User: How does a nanobody hold on to a surface where small nonpolar patches lie among charged side chains? The target is putative Golgi-associated plant pathogenesis-related protein 1 from Aspidochirotida, possibly a single domain of it.

Target: MKRPSITTEGHEFQDKCLEAHNKLRGEHHAKKLQWNTELAESAKDWAKRVADKGYIQHSDSTRFGENIMMTEEDEDFSGEEAVQKWAREEALYDYTNPKWQKGTSHFTQIIWQSTTEVGIAKVHLESSNKYVIVVHYKPSGNSNKPGDYGKNVHSSSEINGNDTGTGFSNLDG

Starting binder: DVQLQESGGGLVQAGGSLRLSCAASGSILSFEAVGWWRQAPGKEREFVARIYSDGSIVLADSVKGRFTISIDSAENTLALQMNRLKPEDTAVYYCFALSDFIYWGQGTQVTVSS

Here is the predicted structure of the unmutated complex.
Amino acid sequence: MKRPSITTEGHEFQDKCLEAHNKLRGEHHAKKLQWNTELAESAKDWAKRVADKGYIQHSDSTRFGENIMMTEEDEDFSGEEAVQKWAREEALYDYTNPKWQKGTSHFTQIIWQSTTEVGIAKVHLESSNKYVIVVHYKPSGNSNKPGDYGKNVHSSSEINGNDTGTGFSNLDG
Amino acid sequence: DVQLQESGGGLVQAGGSLRLSCAASGSILSFEAVGWWRQAPGKEREFVARIYSDGSIVLADSVKGRFTISIDSAENTLALQMNRLKPEDTAVYYCFALSDFIYWGQGTQVTVSS
């Protein structure tokens, strides 16, 4: 009876991924994202399309932001692990030159200050044992208009307070 | 786990040069990007330089024209050549390597005296 070429993962992934987004946003002085069911449905629909195609392609929507991951064969990520993988891109982001920077777009969208809503989906492509994760954000981040990165992408030690500590206390891991 | 080990730090007069090296336990060419950050006492950490697996290079504006980042594939090391050093370059310098995880070295002190 079952037709199991592509299946949708349950709410545990969504909950952990949202929680991890909001933890990272808190560290970077951004407000928590609110869940948006329409974004989650759009993310799910696109994740199924990407899984069916077998390669990453961004949706043609211009009205919300989009992070996509497709795993390698036999590779899986929890919601927290997906966010951690995207967050490591911070090492490539020079805060003194706020603009688009190669290899940083997933990280900057996660912490984009003016983004307020999120919807998350993960689907399983059973034939190759791969997963597709899609996250949709509203309003869209990663605008490279002058000033937009400086307003929306903040370091964990920056802004609204003096932070005389710490830089790399979490080296390892 | 990947281990990173920095060397080459020390005390130098302003205007002088230092060359930092970062040895990796795994193949340095296997990473998506490798590079350097620094942190001076009481200051926020600061990006210095990175090199991507496709060979493209980014330097912080504060070090352009003075610092050069390179990979020695034969020695499996990342290098940072630092010329015309200034007192504001004084910091602990950390190398990093980015793959599915991010790895950091333990840091090496660079002190530039006036």

Expert: It has to cover those patches while leaving the charges with partners or water. Every structure and binding outcome here is computed, not measured. Numbering runs sequentially along each chain, without an antibody scheme.

User: How does L98W, in the binder's CDR3, rate against the starting design?

Expert: It is predicted to hurt badly. Leucine rests against the target's helical R88 and L92, whereas the mutant has no reliable pose. Tryptophan's double ring may be too bulky here.

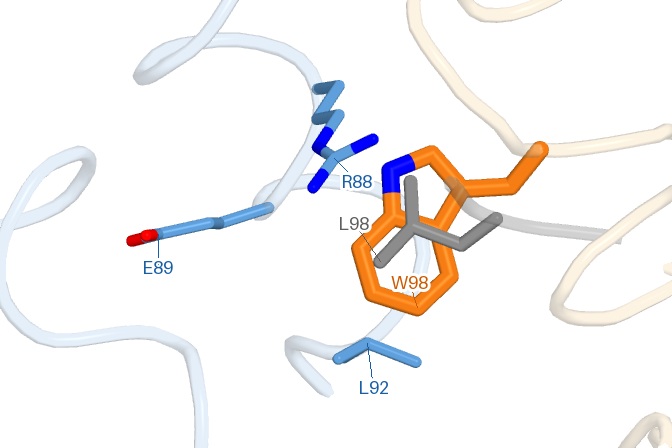
L98W beside target R88, E89 and L92, with the old side chain gray, the new one orange and the target's residues blue. Dashes in these pictures mark polar contacts in a single prediction; the description keeps to bonds found in a majority of the models.

User: Does L98D strengthen binding?

Expert: No, predicted binding gets far weaker, with no dependable placement. Aspartate could in principle pair with target R88, but losing the nonpolar cover over target L92 probably matters more.

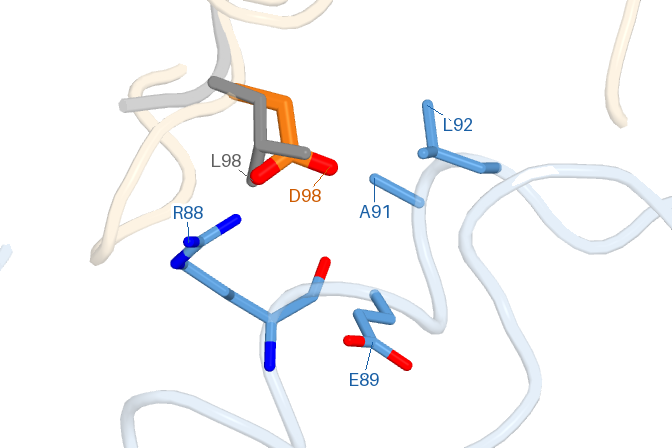
L98D laid onto the earlier pose, with target R88, E89, A91 and L92.

User: Could F96Y, also in CDR3, cost the binder some grip?

Expert: Yes, the modelled grip loosens sharply. Phenylalanine lies against target A91 and L92, and the mutant finds no convincing pose. Tyrosine adds only a hydroxyl, which may lack room or a hydrogen-bond partner.

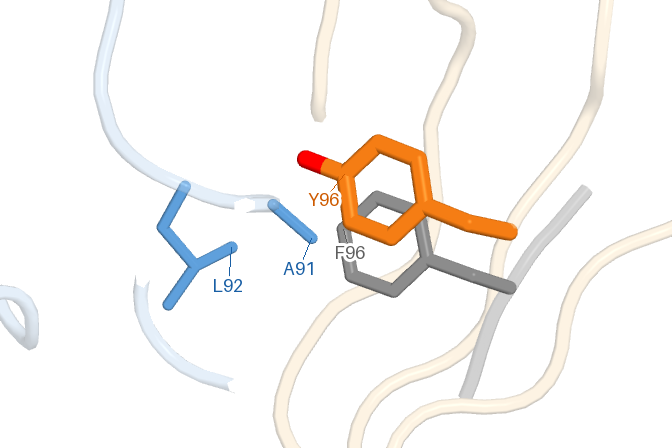
F96Y with target A91 and L92.

User: Does the F96L mutant outperform the running best, still the starting design?

Expert: No, it is predicted to underperform by a wide margin, and its position is uncertain. Leucine is nonpolar too, but its shorter, branched shape probably cannot cover target A91 and L92 as the ring does.

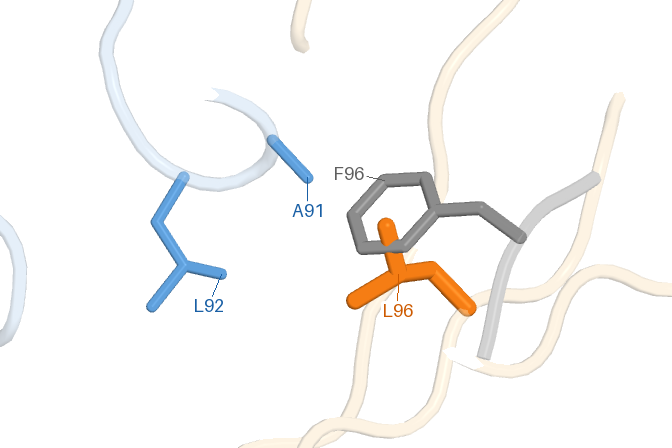
F96L with target A91 and L92.

User: Does D54E, in CDR2, help, hurt or change nothing?

Expert: It is expected to hurt. Aspartate forms a salt bridge with K102 in a target loop, and the mutant cannot be placed with confidence. Glutamate keeps the charge, so its extra length may be the trouble.

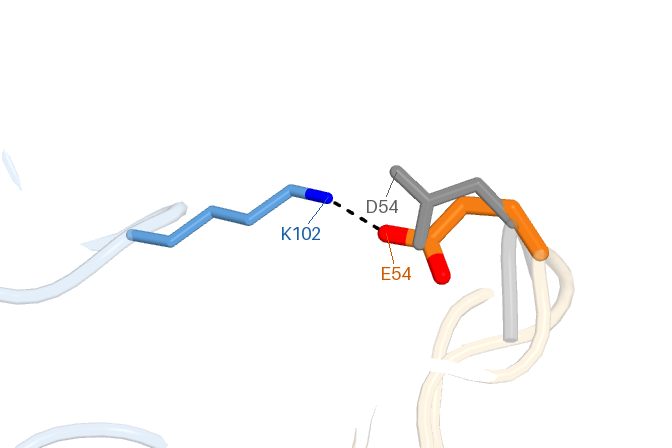
D54E with target K102.

User: Is binding stronger with F96D?

Expert: No, it is computed to be much weaker, without a trustworthy pose. A charge replaces the ring against target A91 and L92, whose side chains cannot compensate it for lost water.

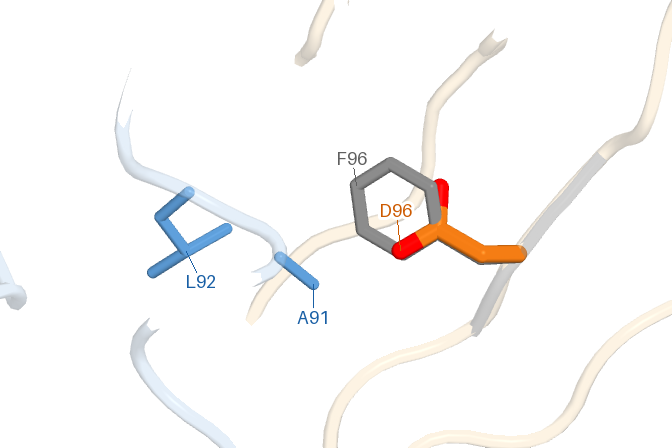
F96D laid onto the earlier pose, with target A91 and L92.

User: Might F96G loosen the grip?

Expert: Yes, greatly, in a prediction that settles on no clear pose. Removing the side chain presumably leaves a hole over target A91 and L92, and glycine also makes the backbone more flexible.

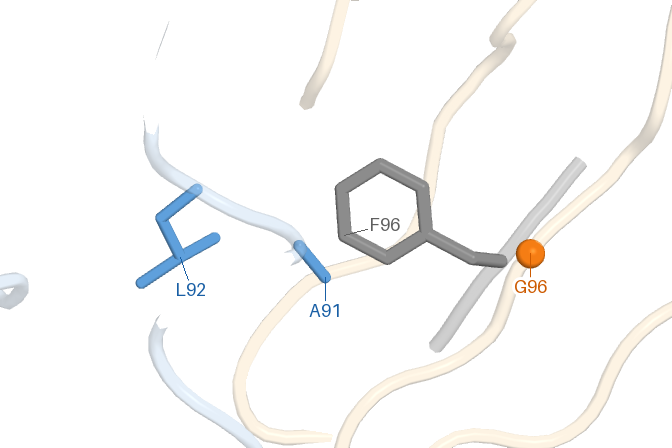
F96G with target A91 and L92.

User: Is it fair to say F96H beats the running best?

Expert: No, its predicted binding falls far short, and its placement is unreliable. Histidine keeps a flat ring, but a smaller, polar one that seems poorly suited to target A91 and L92.

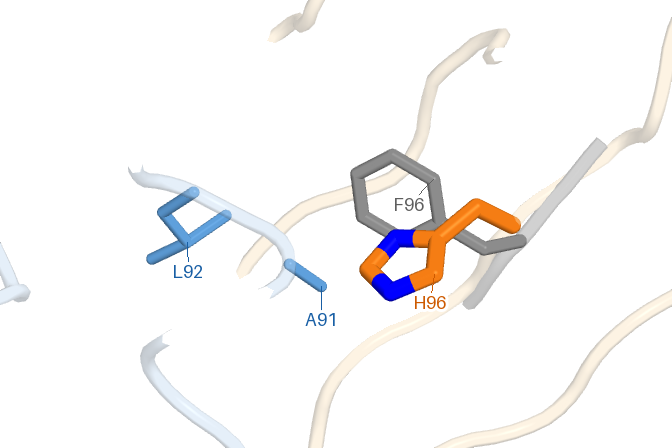
F96H laid onto the earlier pose, with target A91 and L92.

User: How would you rate S56D, in CDR2?

Expert: It helps in the prediction. Serine's hydrogen bond to target K102 becomes a salt bridge, so the lysine probably benefits from a second negative partner alongside binder D54. This mutant becomes the running best.

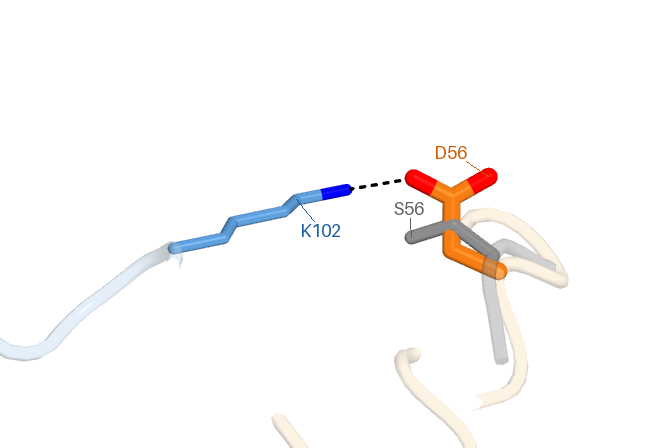
S56D with target K102.

User: With S56D in place, does F96M strengthen binding?

Expert: No, modelled binding gets far weaker. Methionine only grazes target A91 and L92, the binder shifts, and its framework Y94 loses contact with target F168. A flexible chain apparently cannot replace the ring's broad face.

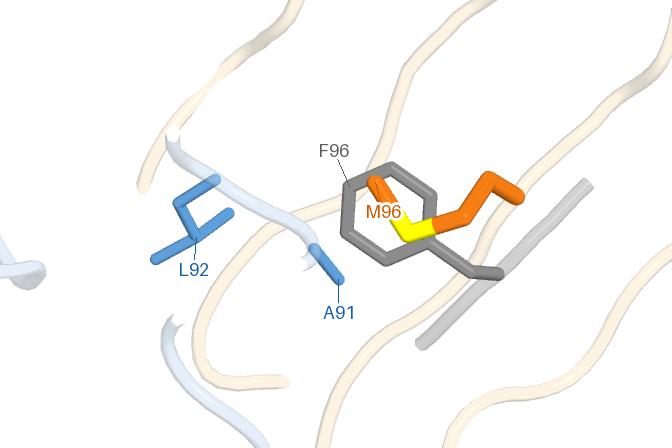
F96M with target A91 and L92.

User: Could I102L, in the binder's CDR3, cost some grip?

Expert: No, the predicted grip tightens. Leucine touches target R88 and A91 just as isoleucine does, and binder A33 gains a contact with target L92. Branching one carbon farther from the backbone may let the surfaces settle together better. I102L joins S56D in the running best.

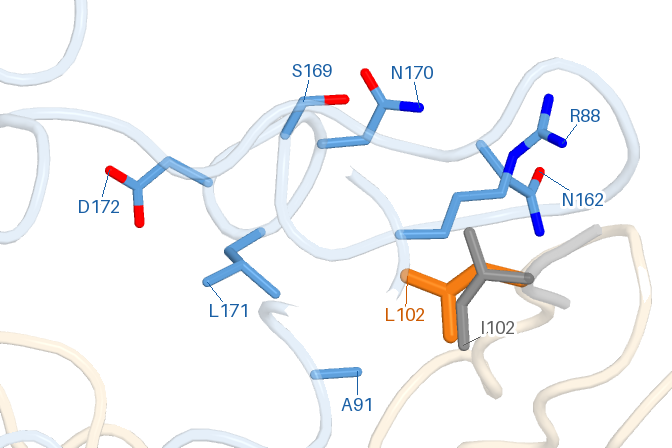
I102L with target R88, A91 and nearby residues including N170 and L171.

User: Does D100N, in CDR3, outperform that design?

Expert: No, computed performance is on par. Aspartate makes a salt bridge with target K85 but sits near the like charge of target E75. Asparagine hydrogen-bonds to both and keeps the backbone hydrogen bond to target R88. The lost attraction and relieved repulsion plausibly cancel, and D100 stays.

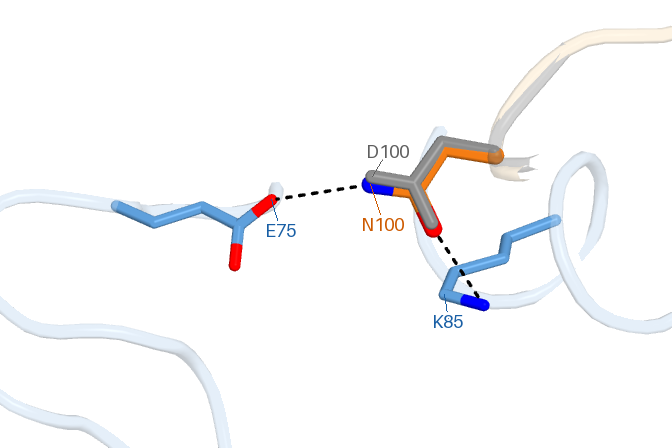
D100N with target E75 and K85.

User: What is the verdict on R50I, in CDR2?

Expert: It is predicted to hurt severely. Arginine both leans on target L92 and hydrogen-bonds to its backbone, while isoleucine only leans on it. Binder A33 also loses target L92, and binder W104 loses target G167, suggesting that arginine helps seat the wider interface.

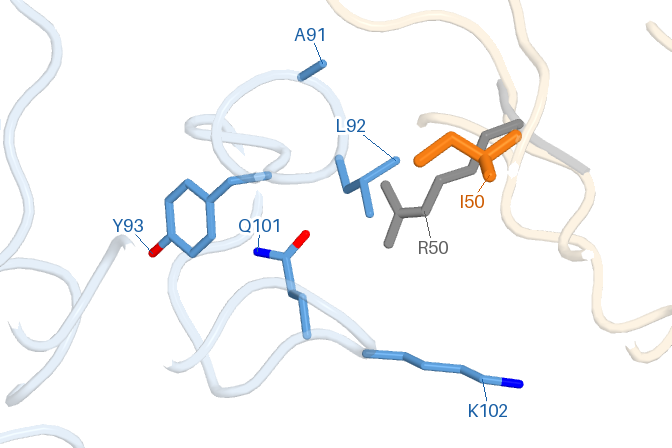
R50I with target A91, L92, Y93, Q101 and K102.

User: Does A33V, in CDR1, make binding stronger?

Expert: No, it is expected to get weaker. Valine still touches target L92, but the pose moves and binder W104 parts from target G167. The two added methyl groups may crowd a spot that alanine already fills.

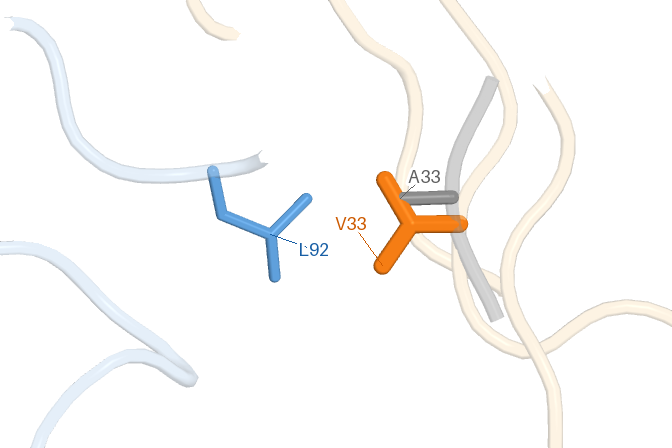
A33V with target L92.

User: Could L98F weaken the hold?

Expert: Yes, the modelled hold loosens. Phenylalanine keeps leucine's contacts with target R88 and L92 and adds target E89. Touching more need not mean fitting better, and a ring beside that carboxylate may gain little.

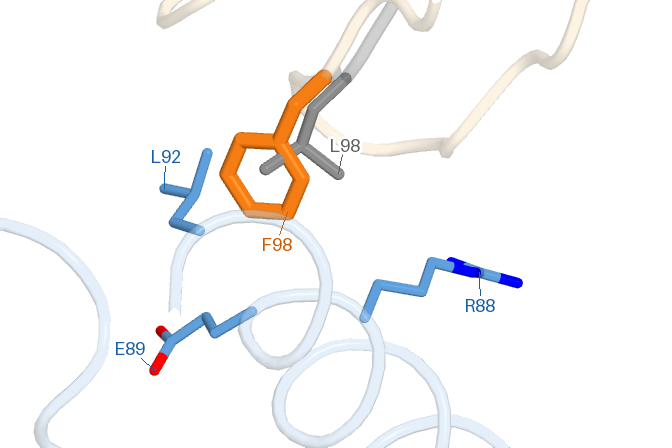
L98F with target R88, E89 and L92.

User: Does F96Y outperform the running best now that S56D and I102L are present?

Expert: No, it is again predicted to do far worse, with no credible pose. The other mutations evidently do not make the hydroxyl acceptable where phenylalanine meets target A91 and L92.

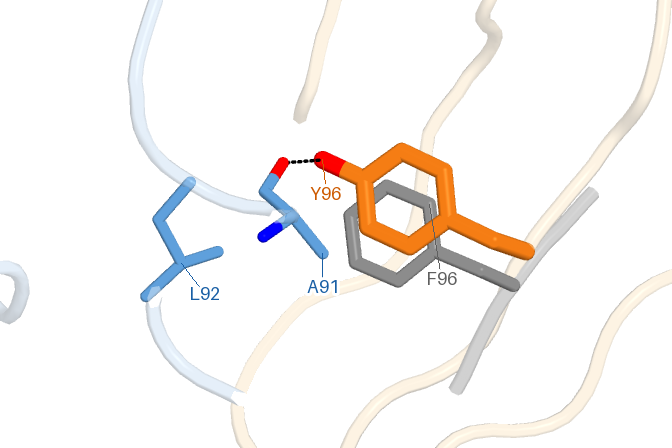
F96Y on the S56D and I102L background, with target A91 and L92.

User: Is Y52P, in CDR2, helpful, harmful or neutral?

Expert: Very harmful, by prediction. Tyrosine lies along target K102 and hydrogen-bonds to its backbone, while the mutant has no firm placement. Proline has little reach and restricts the binder's backbone, which may distort the loop.

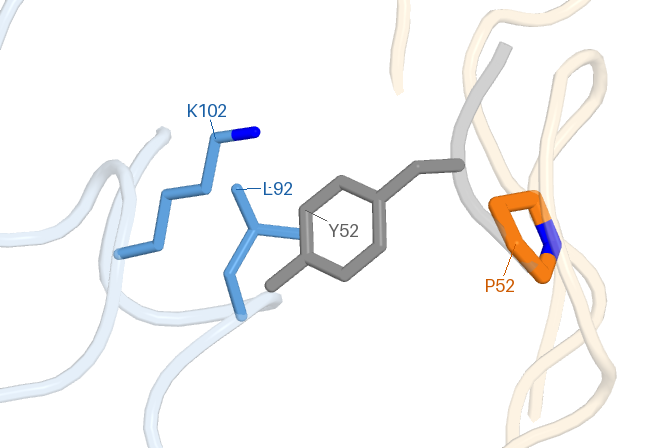
Y52P with target L92 and K102.

User: Does Y52L strengthen binding?

Expert: Yes, predicted binding strengthens. Leucine stays against target K102 without tyrosine's hydrogen bond. The pose shifts, and binder F47 gains contact with target L92, while binder R50 loses its hydrogen bond to that residue's backbone and binder D56 loses its salt bridge to target K102. Better nonpolar packing may outweigh those losses, though the contacts alone do not settle it. Y52L is kept.

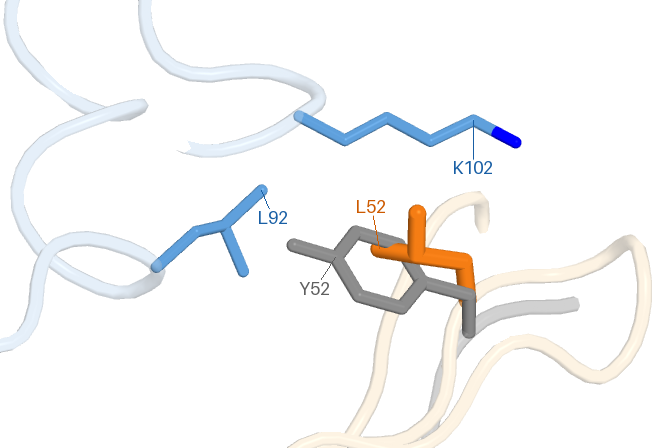
Y52L with target L92 and K102.

User: Which design is best overall?

Expert: The one carrying Y52L, S56D and I102L. It is predicted to bind far better than the start, with a confidently modelled interface.

Final binder: DVQLQESGGGLVQAGGSLRLSCAASGSILSFEAVGWWRQAPGKEREFVARILSDGDIVLADSVKGRFTISIDSAENTLALQMNRLKPEDTAVYYCFALSDFLYWGQGTQVTVSS

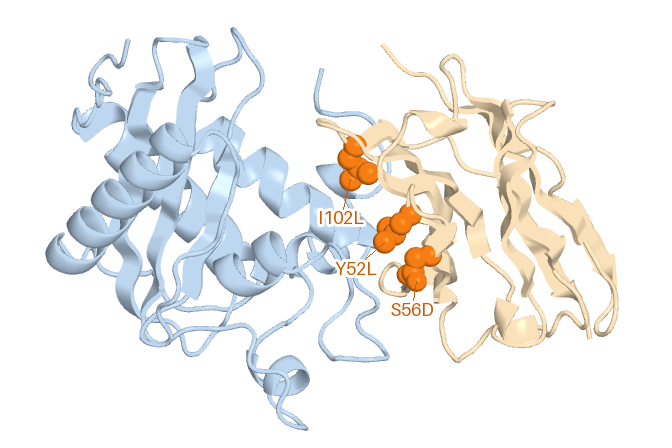
The whole final complex, with the target pale blue, the binder pale orange and the side chains that differ from the start as orange spheres.

User: What does this target want from a binder?

Expert: The predictions favor closely fitted nonpolar cover over the target's helical R88, A91 and L92. On the binder, that means phenylalanine at 96, where every replacement tried does far worse, leucine at 98 and 102, and a small alanine at 33. The binder's framework also contributes, with F47 on target L92, Y93 and D94, and W37, Q39, R45, Y94 and W104 around target F168, though no mutation tests these.

At target K102, the predictions favor binder L52 for packing and the short D54 for a salt bridge. Binder D56 helps when introduced, but its bridge is absent from the final pose. Arginine is preferred to isoleucine at binder position 50, although its hydrogen bond is also gone by the end. Binder position 100, near target E75 and K85, accepts aspartate or asparagine.

What the predictions disfavor in the binder is polarity or a changed shape at 96, charge or larger rings at 98, extra bulk at 33, a longer acid at 54 and proline at 52.